# Side-chain replacements in a minibinder against a peptidase S24/S26 domain

The target is a peptidase S24/S26A/S26B/S26C domain-containing protein.

Target sequence: MGWATGYITKLRAGQVVSFRPRGNSMSPRIESGQLCTVEPVDPRDIRPGDIVLCKVRGTEYLHFVKSVQDGRFQIGNNRGHINGWVGQNAIFGRLVRVEA

Starting binder: QKIKKKIQKIFKKLTSKEWKKLIKTIKKIYKKAFKIIKKAPKKIAKILAKILKAIIEFIQKILKPFYSKEADELNDVLDNMLNLLQAFLEENNQ

Co-folded model of the target and the binder:
Amino acid sequence: MGWATGYITKLRAGQVVSFRPRGNSMSPRIESGQLCTVEPVDPRDIRPGDIVLCKVRGTEYLHFVKSVQDGRFQIGNNRGHINGWVGQNAIFGRLVRVEA
Amino acid sequence: QKIKKKIQKIFKKLTSKEWKKLIKTIKKIYKKAFKIIKKAPKKIAKILAKILKAIIEFIQKILKPFYSKEADELNDVLDNMLNLLQAFLEENNQ
């Protein structure tokens, strides 16, 4: 059970989700408690610099795509930590808006 | 505060190996604490989750001026813990 499991279920059903993630690892791009809106995304449209709701080795993140190679995606935060490489089936949505 | 500065002085002296051991220890303690929280009665679980969340937030304030690989990794781990605790508290807000 992860913090974003319910949001991932909704995204898989084609629904847009909004939530307020906590923490500092995406600061200043996302500050703790800001309202983030995430939409379903075709993984083929994902580019480096996009922020995605994804799963890396069982942990759920709203983090940057740092690199894209042959349909795989390198995930990392805004502090230089690399979470790992994932495939298309581990990407559930793309961040489209951050609000207060 | 003097406690924050004392802990920061300790963090400045840590080697990469000691940072990695610290991260592992924090993960281990968190897993045990969250298991206890999940089994606790609803009112006690809320209190314990809020206390644990506050402790994690305090550690993040201590970490704020640190930008090493290990500090960034620890902050990422702590973010995940905060999100898990927040989700738990939101589920139990009925």

Every structure and binding effect described here is a computational prediction, not a measurement.

## Round 1: Q60E/N75I

With Q60E/N75I, predicted binding is stronger, and this variant becomes the incumbent. The binder's Gln60 (helix 3) and Asn75 (helix 4) only graze the target loop around Asn24. Glu60 now hydrogen-bonds to Asn24, including its backbone, while Ile75 packs against the target's Asn24, Ser25 and Arg79. The backbone of binder Lys64 also gains a hydrogen bond to Arg79. A better acceptor and a larger nonpolar surface could both help, and their effects are not separated.

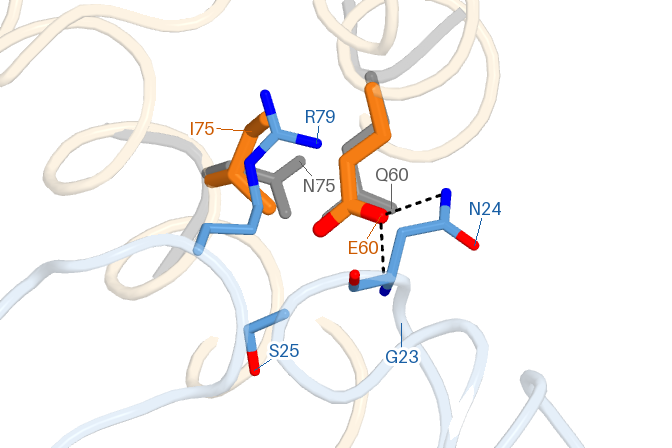
Q60E and N75I beside target Gly23, Asn24, Ser25 and Arg79, with old side chains gray, new ones orange and target residues blue. These views use one predicted model apiece and draw its polar contacts as dashes; the description keeps to bonds found in a majority of the models.

## Round 2: E60I/N83D

Predicted binding is much weaker for E60I/N83D. In the incumbent, Glu60 bonds to target Asn24, and the binder's Asn83 (helix 4) rests on target Trp3, Pro21 and Arg22 while hydrogen-bonding to the Arg22 backbone. The variant has no reliable pose. Isoleucine has no polar group and aspartate lacks asparagine's donor, so either could be responsible.

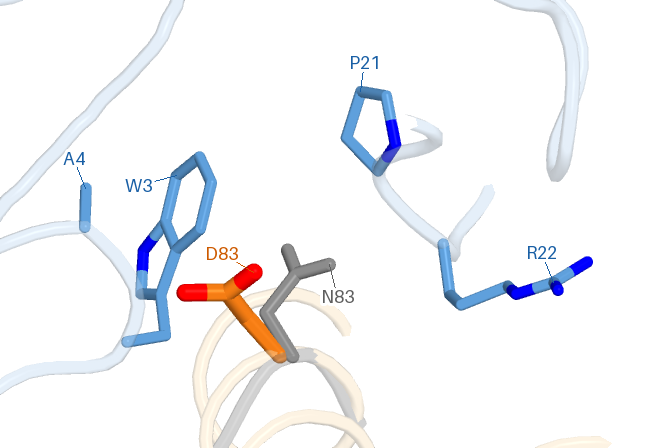
N83D, overlaid on the earlier pose, near target Trp3, Ala4, Pro21 and Arg22.

## Round 3: Y67R/L82H

Y67R/L82H leaves predicted binding about the same, so the incumbent stays. The binder's loop residue Tyr67 lies against target Arg79, where arginine puts like charges together. On helix 4, His82 packs against target Arg22 as leucine does. Binder Glu60 loses its bonds to target Asn24 without a net penalty, suggesting that they are not essential.

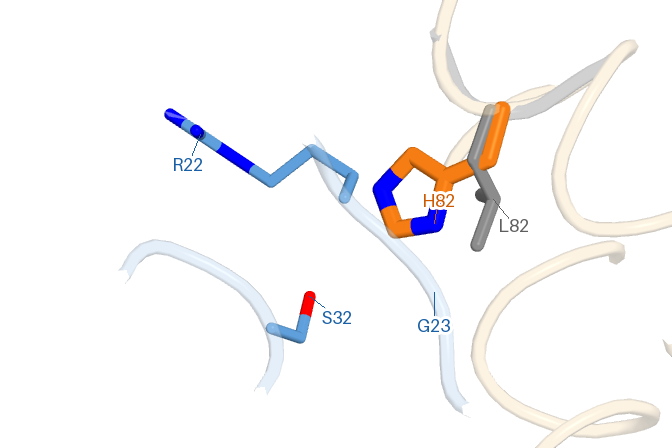
L82H with target Arg22, Gly23 and Ser32.

## Round 4: Q1N/K53M

Q1N/K53M makes predicted binding stronger and is carried forward as the new incumbent. Binder position 1 has no lasting target contact either way. Lys53, on helix 3, holds a positive charge near target Arg22, whereas methionine packs against that arginine. Binder Glu57 gains a salt bridge to Arg22, and binder Asp72 and Asp76 add contacts with target Asn77. Relief of repulsion is the likeliest explanation, although K53M is not tested alone.

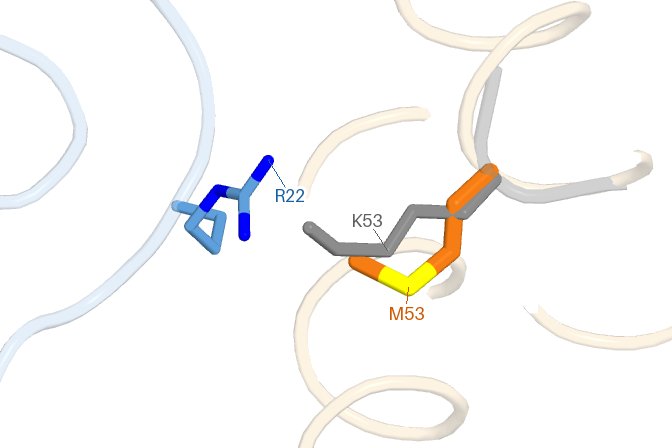
K53M next to target Arg22.

## Round 5: D76H/D79V

D76H/D79V gives much weaker predicted binding. Both aspartates sit on binder helix 4: Asp76 hydrogen-bonds to the target's His63, Asn77 and Asn83, and Asp79 to target Ser25 and the Asn24–Ser25 backbone. His76 instead meets the target's strand residues Thr59 and Tyr61, bonding to the latter, while Val79 hardly reaches the loop. These side chains seem poor substitutes in such a polar patch.

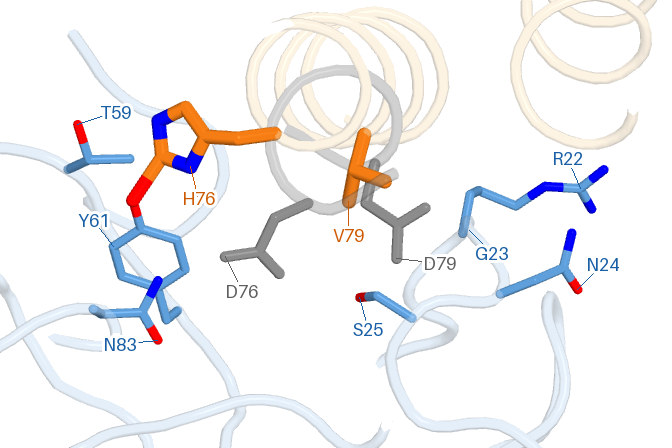
D76H and D79V among target Arg22 through Ser25, Thr59, Tyr61 and Asn83.

## Round 6: M53D/N83V

For M53D/N83V, predicted binding is weaker. Binder Asp53 trades methionine's packing on target Arg22 for a salt bridge. Binder Val83 touches target Trp3 and Arg22 but cannot make asparagine's hydrogen bond to the Arg22 backbone, and binder Leu84 comes off Trp3. Those losses may outweigh the new charge pair.

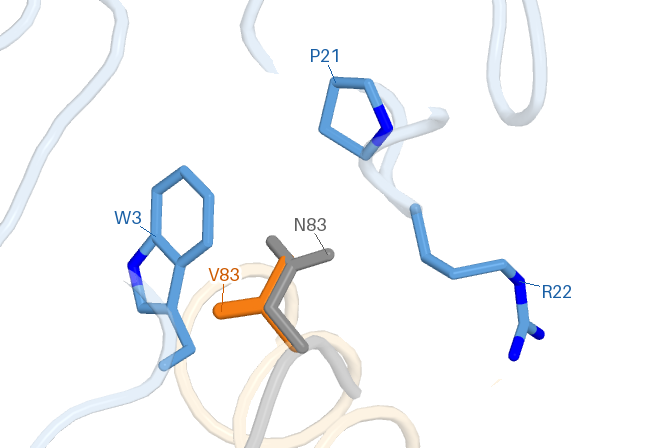
N83V beside target Trp3, Pro21 and Arg22.

## Round 7: E60K/L82Y

E60K/L82Y results in much weaker predicted binding. No dependable pose emerges, so the new contacts are unknown. Lysine reverses the charge of binder Glu60 and cannot accept hydrogen bonds from target Asn24. Tyrosine puts a large ring where Leu82 meets target Arg22. Either could be the problem.

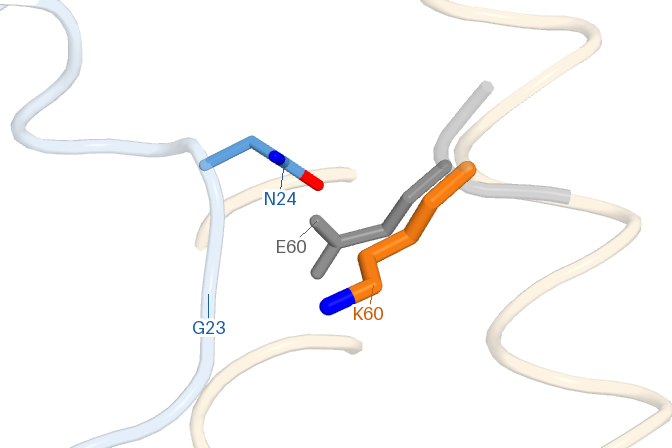
E60K near target Gly23 and Asn24.

## Round 8: I75T/D79Y

Predicted binding is weaker with I75T/D79Y. Binder Thr75 gains a hydrogen bond to target Arg79 but gives up isoleucine's packing on Asn24. Binder Tyr79 reaches target Trp3 and Tyr61 and bonds to the Leu62 backbone, abandoning aspartate's hydrogen bonds to Asn24 and Ser25. The new contacts apparently do not repay the looser hold on that loop.

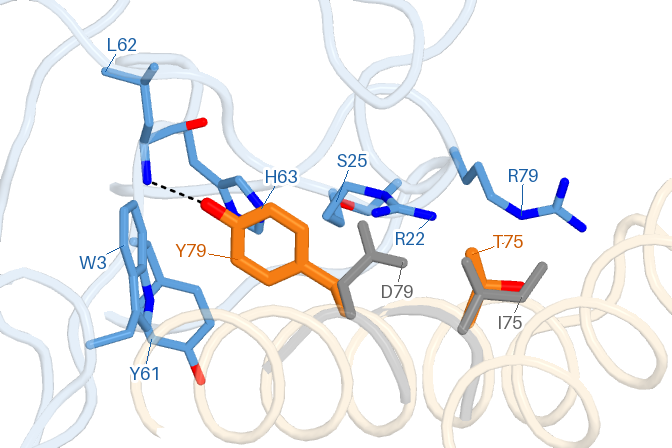
I75T and D79Y with target Trp3, Arg22, Ser25, Tyr61, Leu62, His63 and Arg79.

## Round 9: D72Y/A87F

With D72Y/A87F, both on helix 4, predicted binding is much weaker. Binder Tyr72 packs against target Arg79 and Gly80, but Asp72's salt bridge to Arg79 and its backbone bond to Asn77 are gone. Phe87 keeps alanine's contact with target Trp3 and adds Met1. The lost charge pair or the added bulk could account for the drop.

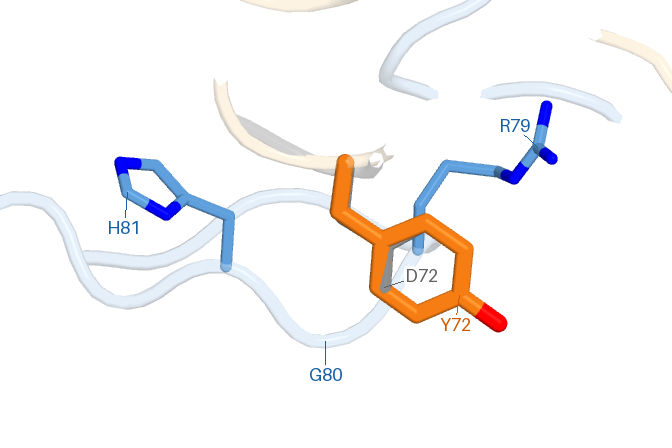
D72Y against target Arg79, Gly80 and His81.

## Round 10: D79W/A87E

D79W/A87E also makes predicted binding much weaker. Binder Trp79 spreads over target Trp3, Pro21, Gly23, Ser25 and Tyr61 and bonds to the Arg22 backbone, but aspartate's bonds to Asn24 and Ser25 disappear. Binder Glu87 still touches target Trp3, now placing a charge against its ring. More contact surface does not necessarily make a better fit.

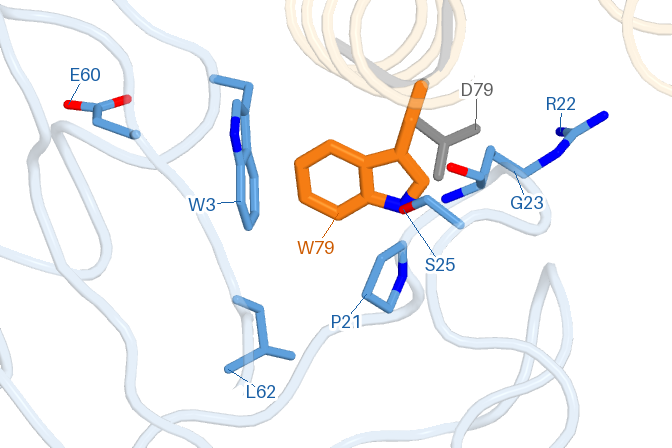
D79W amid target Trp3, Pro21, Arg22, Gly23, Ser25, Glu60 and Leu62.

## Round 11: D76W/L84F

Under D76W/L84F, predicted binding is much weaker. In the incumbent, Asp76 occupies the polar site around target His63 and Asn77, and Leu84, further along helix 4, lies on target Gly2 and Trp3. The variant cannot be placed with confidence. Crowding by either ring is plausible, but there are no contacts to confirm it.

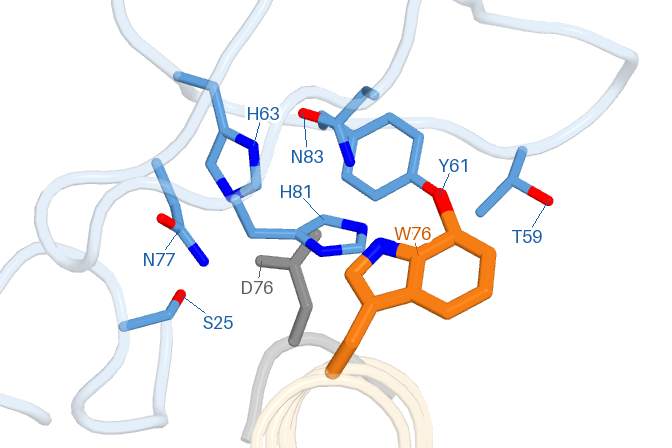
D76W with target Ser25, Thr59, Tyr61, His63, Asn77, His81 and Asn83.

## Round 12: D76H/E90S

D76H/E90S leads to much weaker predicted binding. Binder His76 again bonds to target Tyr61 in place of His63, Asn77 and Asn83. Glu90, late in helix 4, only brushes target Tyr7, and serine makes no persistent contact. With so little changing there, and with round 5 sharing D76H, histidine is the main suspect.

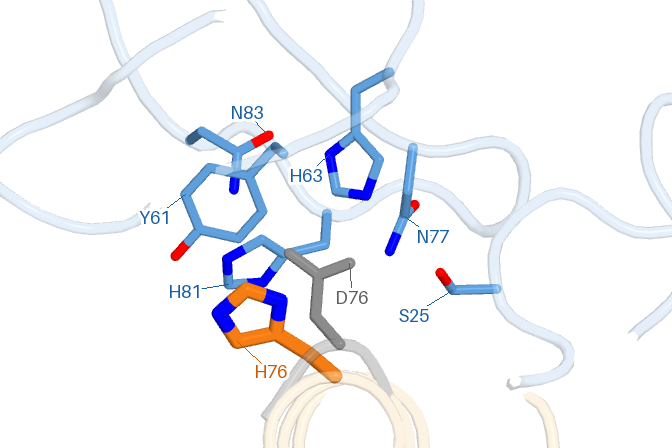
D76H near target Ser25, Tyr61, His63, Asn77, His81 and Asn83.

## Round 13: E73R/E91L

Predicted binding is essentially unchanged by E73R/E91L, and the incumbent is kept. Binder Arg73 packs against target His81 as glutamate does, so charge seems unimportant at this helix 4 position. Leu91 loses only the faint contact of binder Glu91 with target Met1.

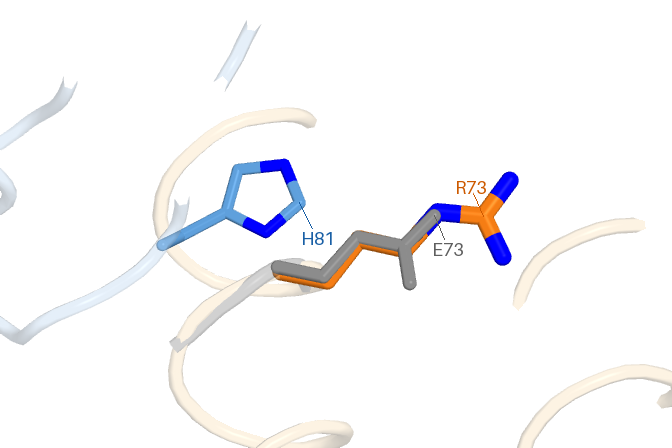
E73R beside target His81.

## Round 14: D72R/D79L

For D72R/D79L, predicted binding is much weaker. Binder Arg72 loses the salt bridge to target Arg79, which it would now be expected to repel, and rests on His81 instead. Binder Leu79 touches only target Gly23, with none of aspartate's hydrogen bonds, and binder Ile75 leaves Asn24 and Ser25. The hold on both target loops appears to suffer.

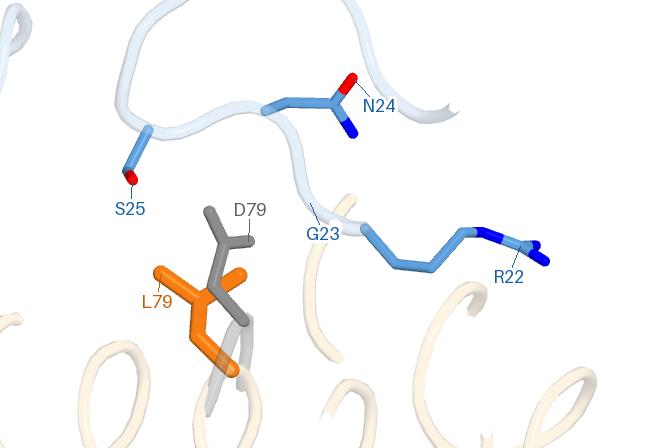
D79L with target Arg22, Gly23, Asn24 and Ser25.

## Round 15: F66K/L82D

F66K/L82D yields about the same predicted binding and is not adopted. The binder's loop residue Phe66 bonds to target Arg79 through its own backbone, while Lys66 bonds to that arginine's backbone. Binder Asp82 keeps leucine's packing on target Arg22 and adds a salt bridge. Nearby binder backbone gains bonds to Arg79, but binder Glu60 releases target Asn24 and binder Tyr67 leaves Arg79, so gains and losses may cancel.

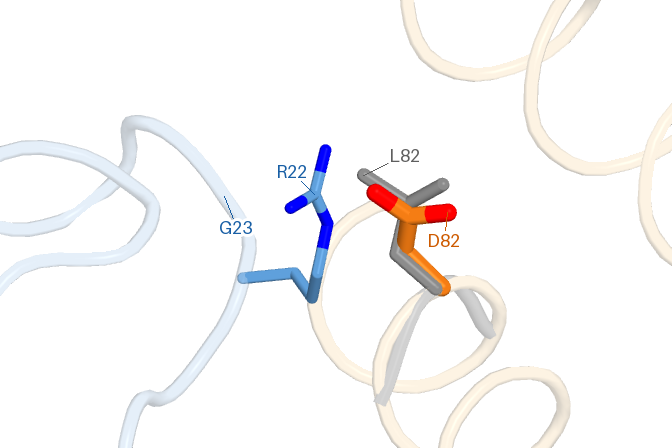
L82D next to target Arg22 and Gly23.

## Round 16: E60D/N83F

With E60D/N83F, predicted binding is much weaker. Binder Asp60 preserves glutamate's hydrogen bonds to target Asn24. Binder Phe83 still packs on target Trp3 and Pro21 but loses the bond to the Arg22 backbone. That echoes round 6 and points toward position 83, though neither round isolates it.

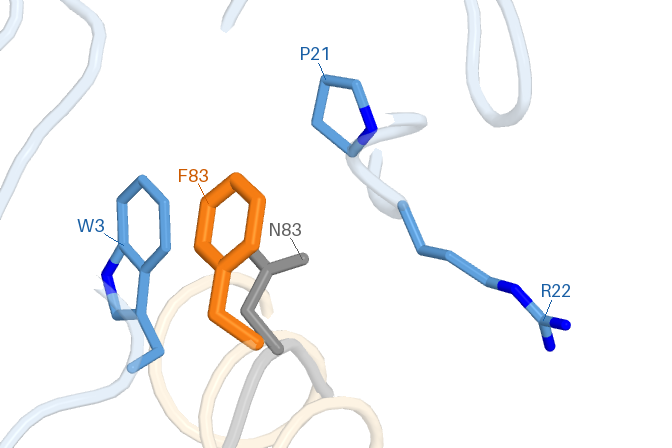
N83F against target Trp3, Pro21 and Arg22.

## Round 17: D76L/D79Q

D76L/D79Q leaves predicted binding roughly level, so the incumbent remains. Binder Leu76 keeps only the packing on target His81. Gln79, longer than aspartate, hydrogen-bonds to target Ser25 and also to His63, formerly a partner of Asp76. It may therefore cover part of both aspartates' roles. Neither is indispensable, at least in this combination.

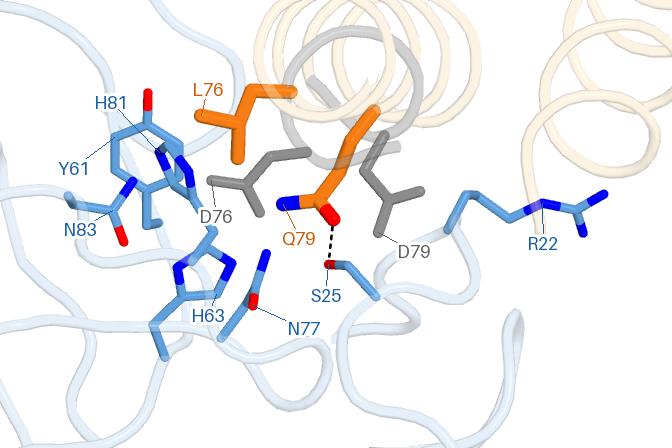
D76L and D79Q among target Arg22, Ser25, Tyr61, His63, Asn77, His81 and Asn83.

## Round 18: F66I/L82F

Predicted binding is much weaker for F66I/L82F. Binder Ile66 retains the backbone bond to target Arg79, and Phe82 packs on target Arg22 as leucine does. Elsewhere, binder Glu60 loses its bond to the target's Asn24 backbone and binder Asn83 comes off target Pro21. Similar losses are harmless in round 3, so the contacts do not explain the drop.

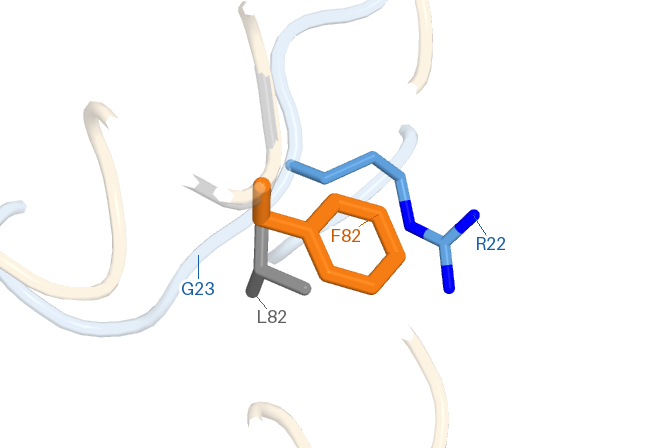
L82F near target Arg22 and Gly23.

## Round 19: F66I/Y67R

F66I/Y67R makes no appreciable difference to predicted binding and does not displace the incumbent. Binder Ile66 again keeps the backbone bond to target Arg79, while Arg67 swaps tyrosine's packing for a like-charge approach to it. Since F66I is tolerated here, L82F is the likelier cause in round 18.

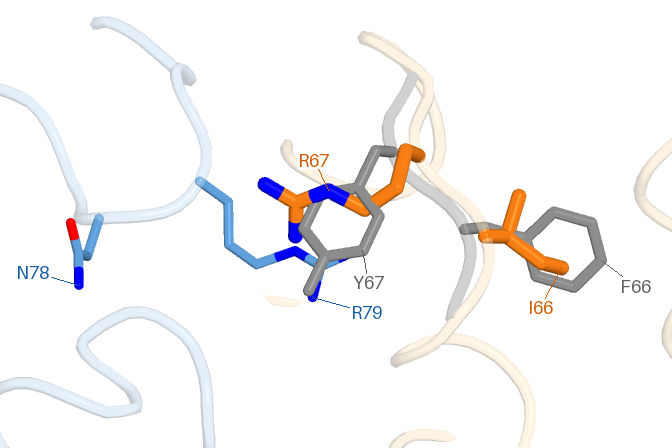
F66I and Y67R beside target Asn78 and Arg79.

## The best design and what the target wants

The best design is the round 4 incumbent, Q1N/K53M/Q60E/N75I, whose predicted binding is much stronger than that of the starting binder.

Final sequence: NKIKKKIQKIFKKLTSKEWKKLIKTIKKIYKKAFKIIKKAPKKIAKILAKILMAIIEFIEKILKPFYSKEADELIDVLDNMLNLLQAFLEENNQ

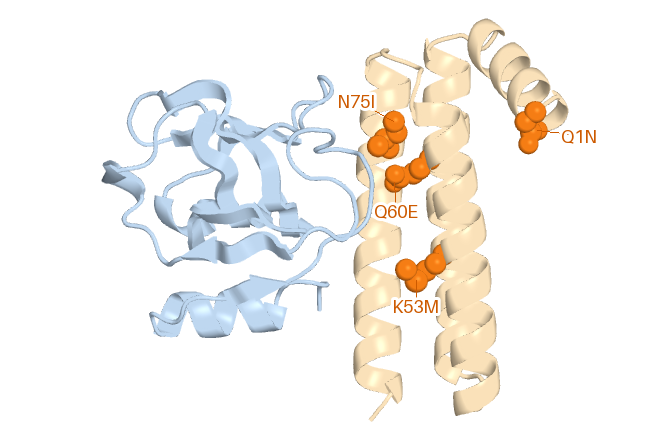
The whole final complex, with the target pale blue, the binder pale orange and side chains that differ from the start as orange spheres.

Binder helix 4 carries most of the modelled interface, supported by helix 3 and the loop between them. Because replacements come in pairs, preferences at single positions are inferences.

At the target's Asn24–Ser25 loop, the predictions favor an acidic residue at binder position 60, nonpolar Ile75 and a hydrogen-bonding aspartate at 79. Asp76 serves target His63, Asn77 and Asn83, with Leu76/Gln79 a comparable alternative to the aspartate pair. They disfavor histidine or tryptophan at 76, and aliphatic or aromatic side chains at 79.

Around target Arg22, they favor uncharged Met53 over lysine, Glu57 for a salt bridge, and binder Asn83 to bond to the target backbone. Position 82 accepts leucine, histidine or aspartate, but the larger phenylalanine and tyrosine are best avoided. Target Arg79 is best matched by binder Asp72, and target Trp3 by the compact, nonpolar Leu84 and Ala87.

Binder positions 66, 67, 73 and 91 look permissive. Overall, the predictions favor well-placed polar groups and modest nonpolar packing over large rings added for extra contact.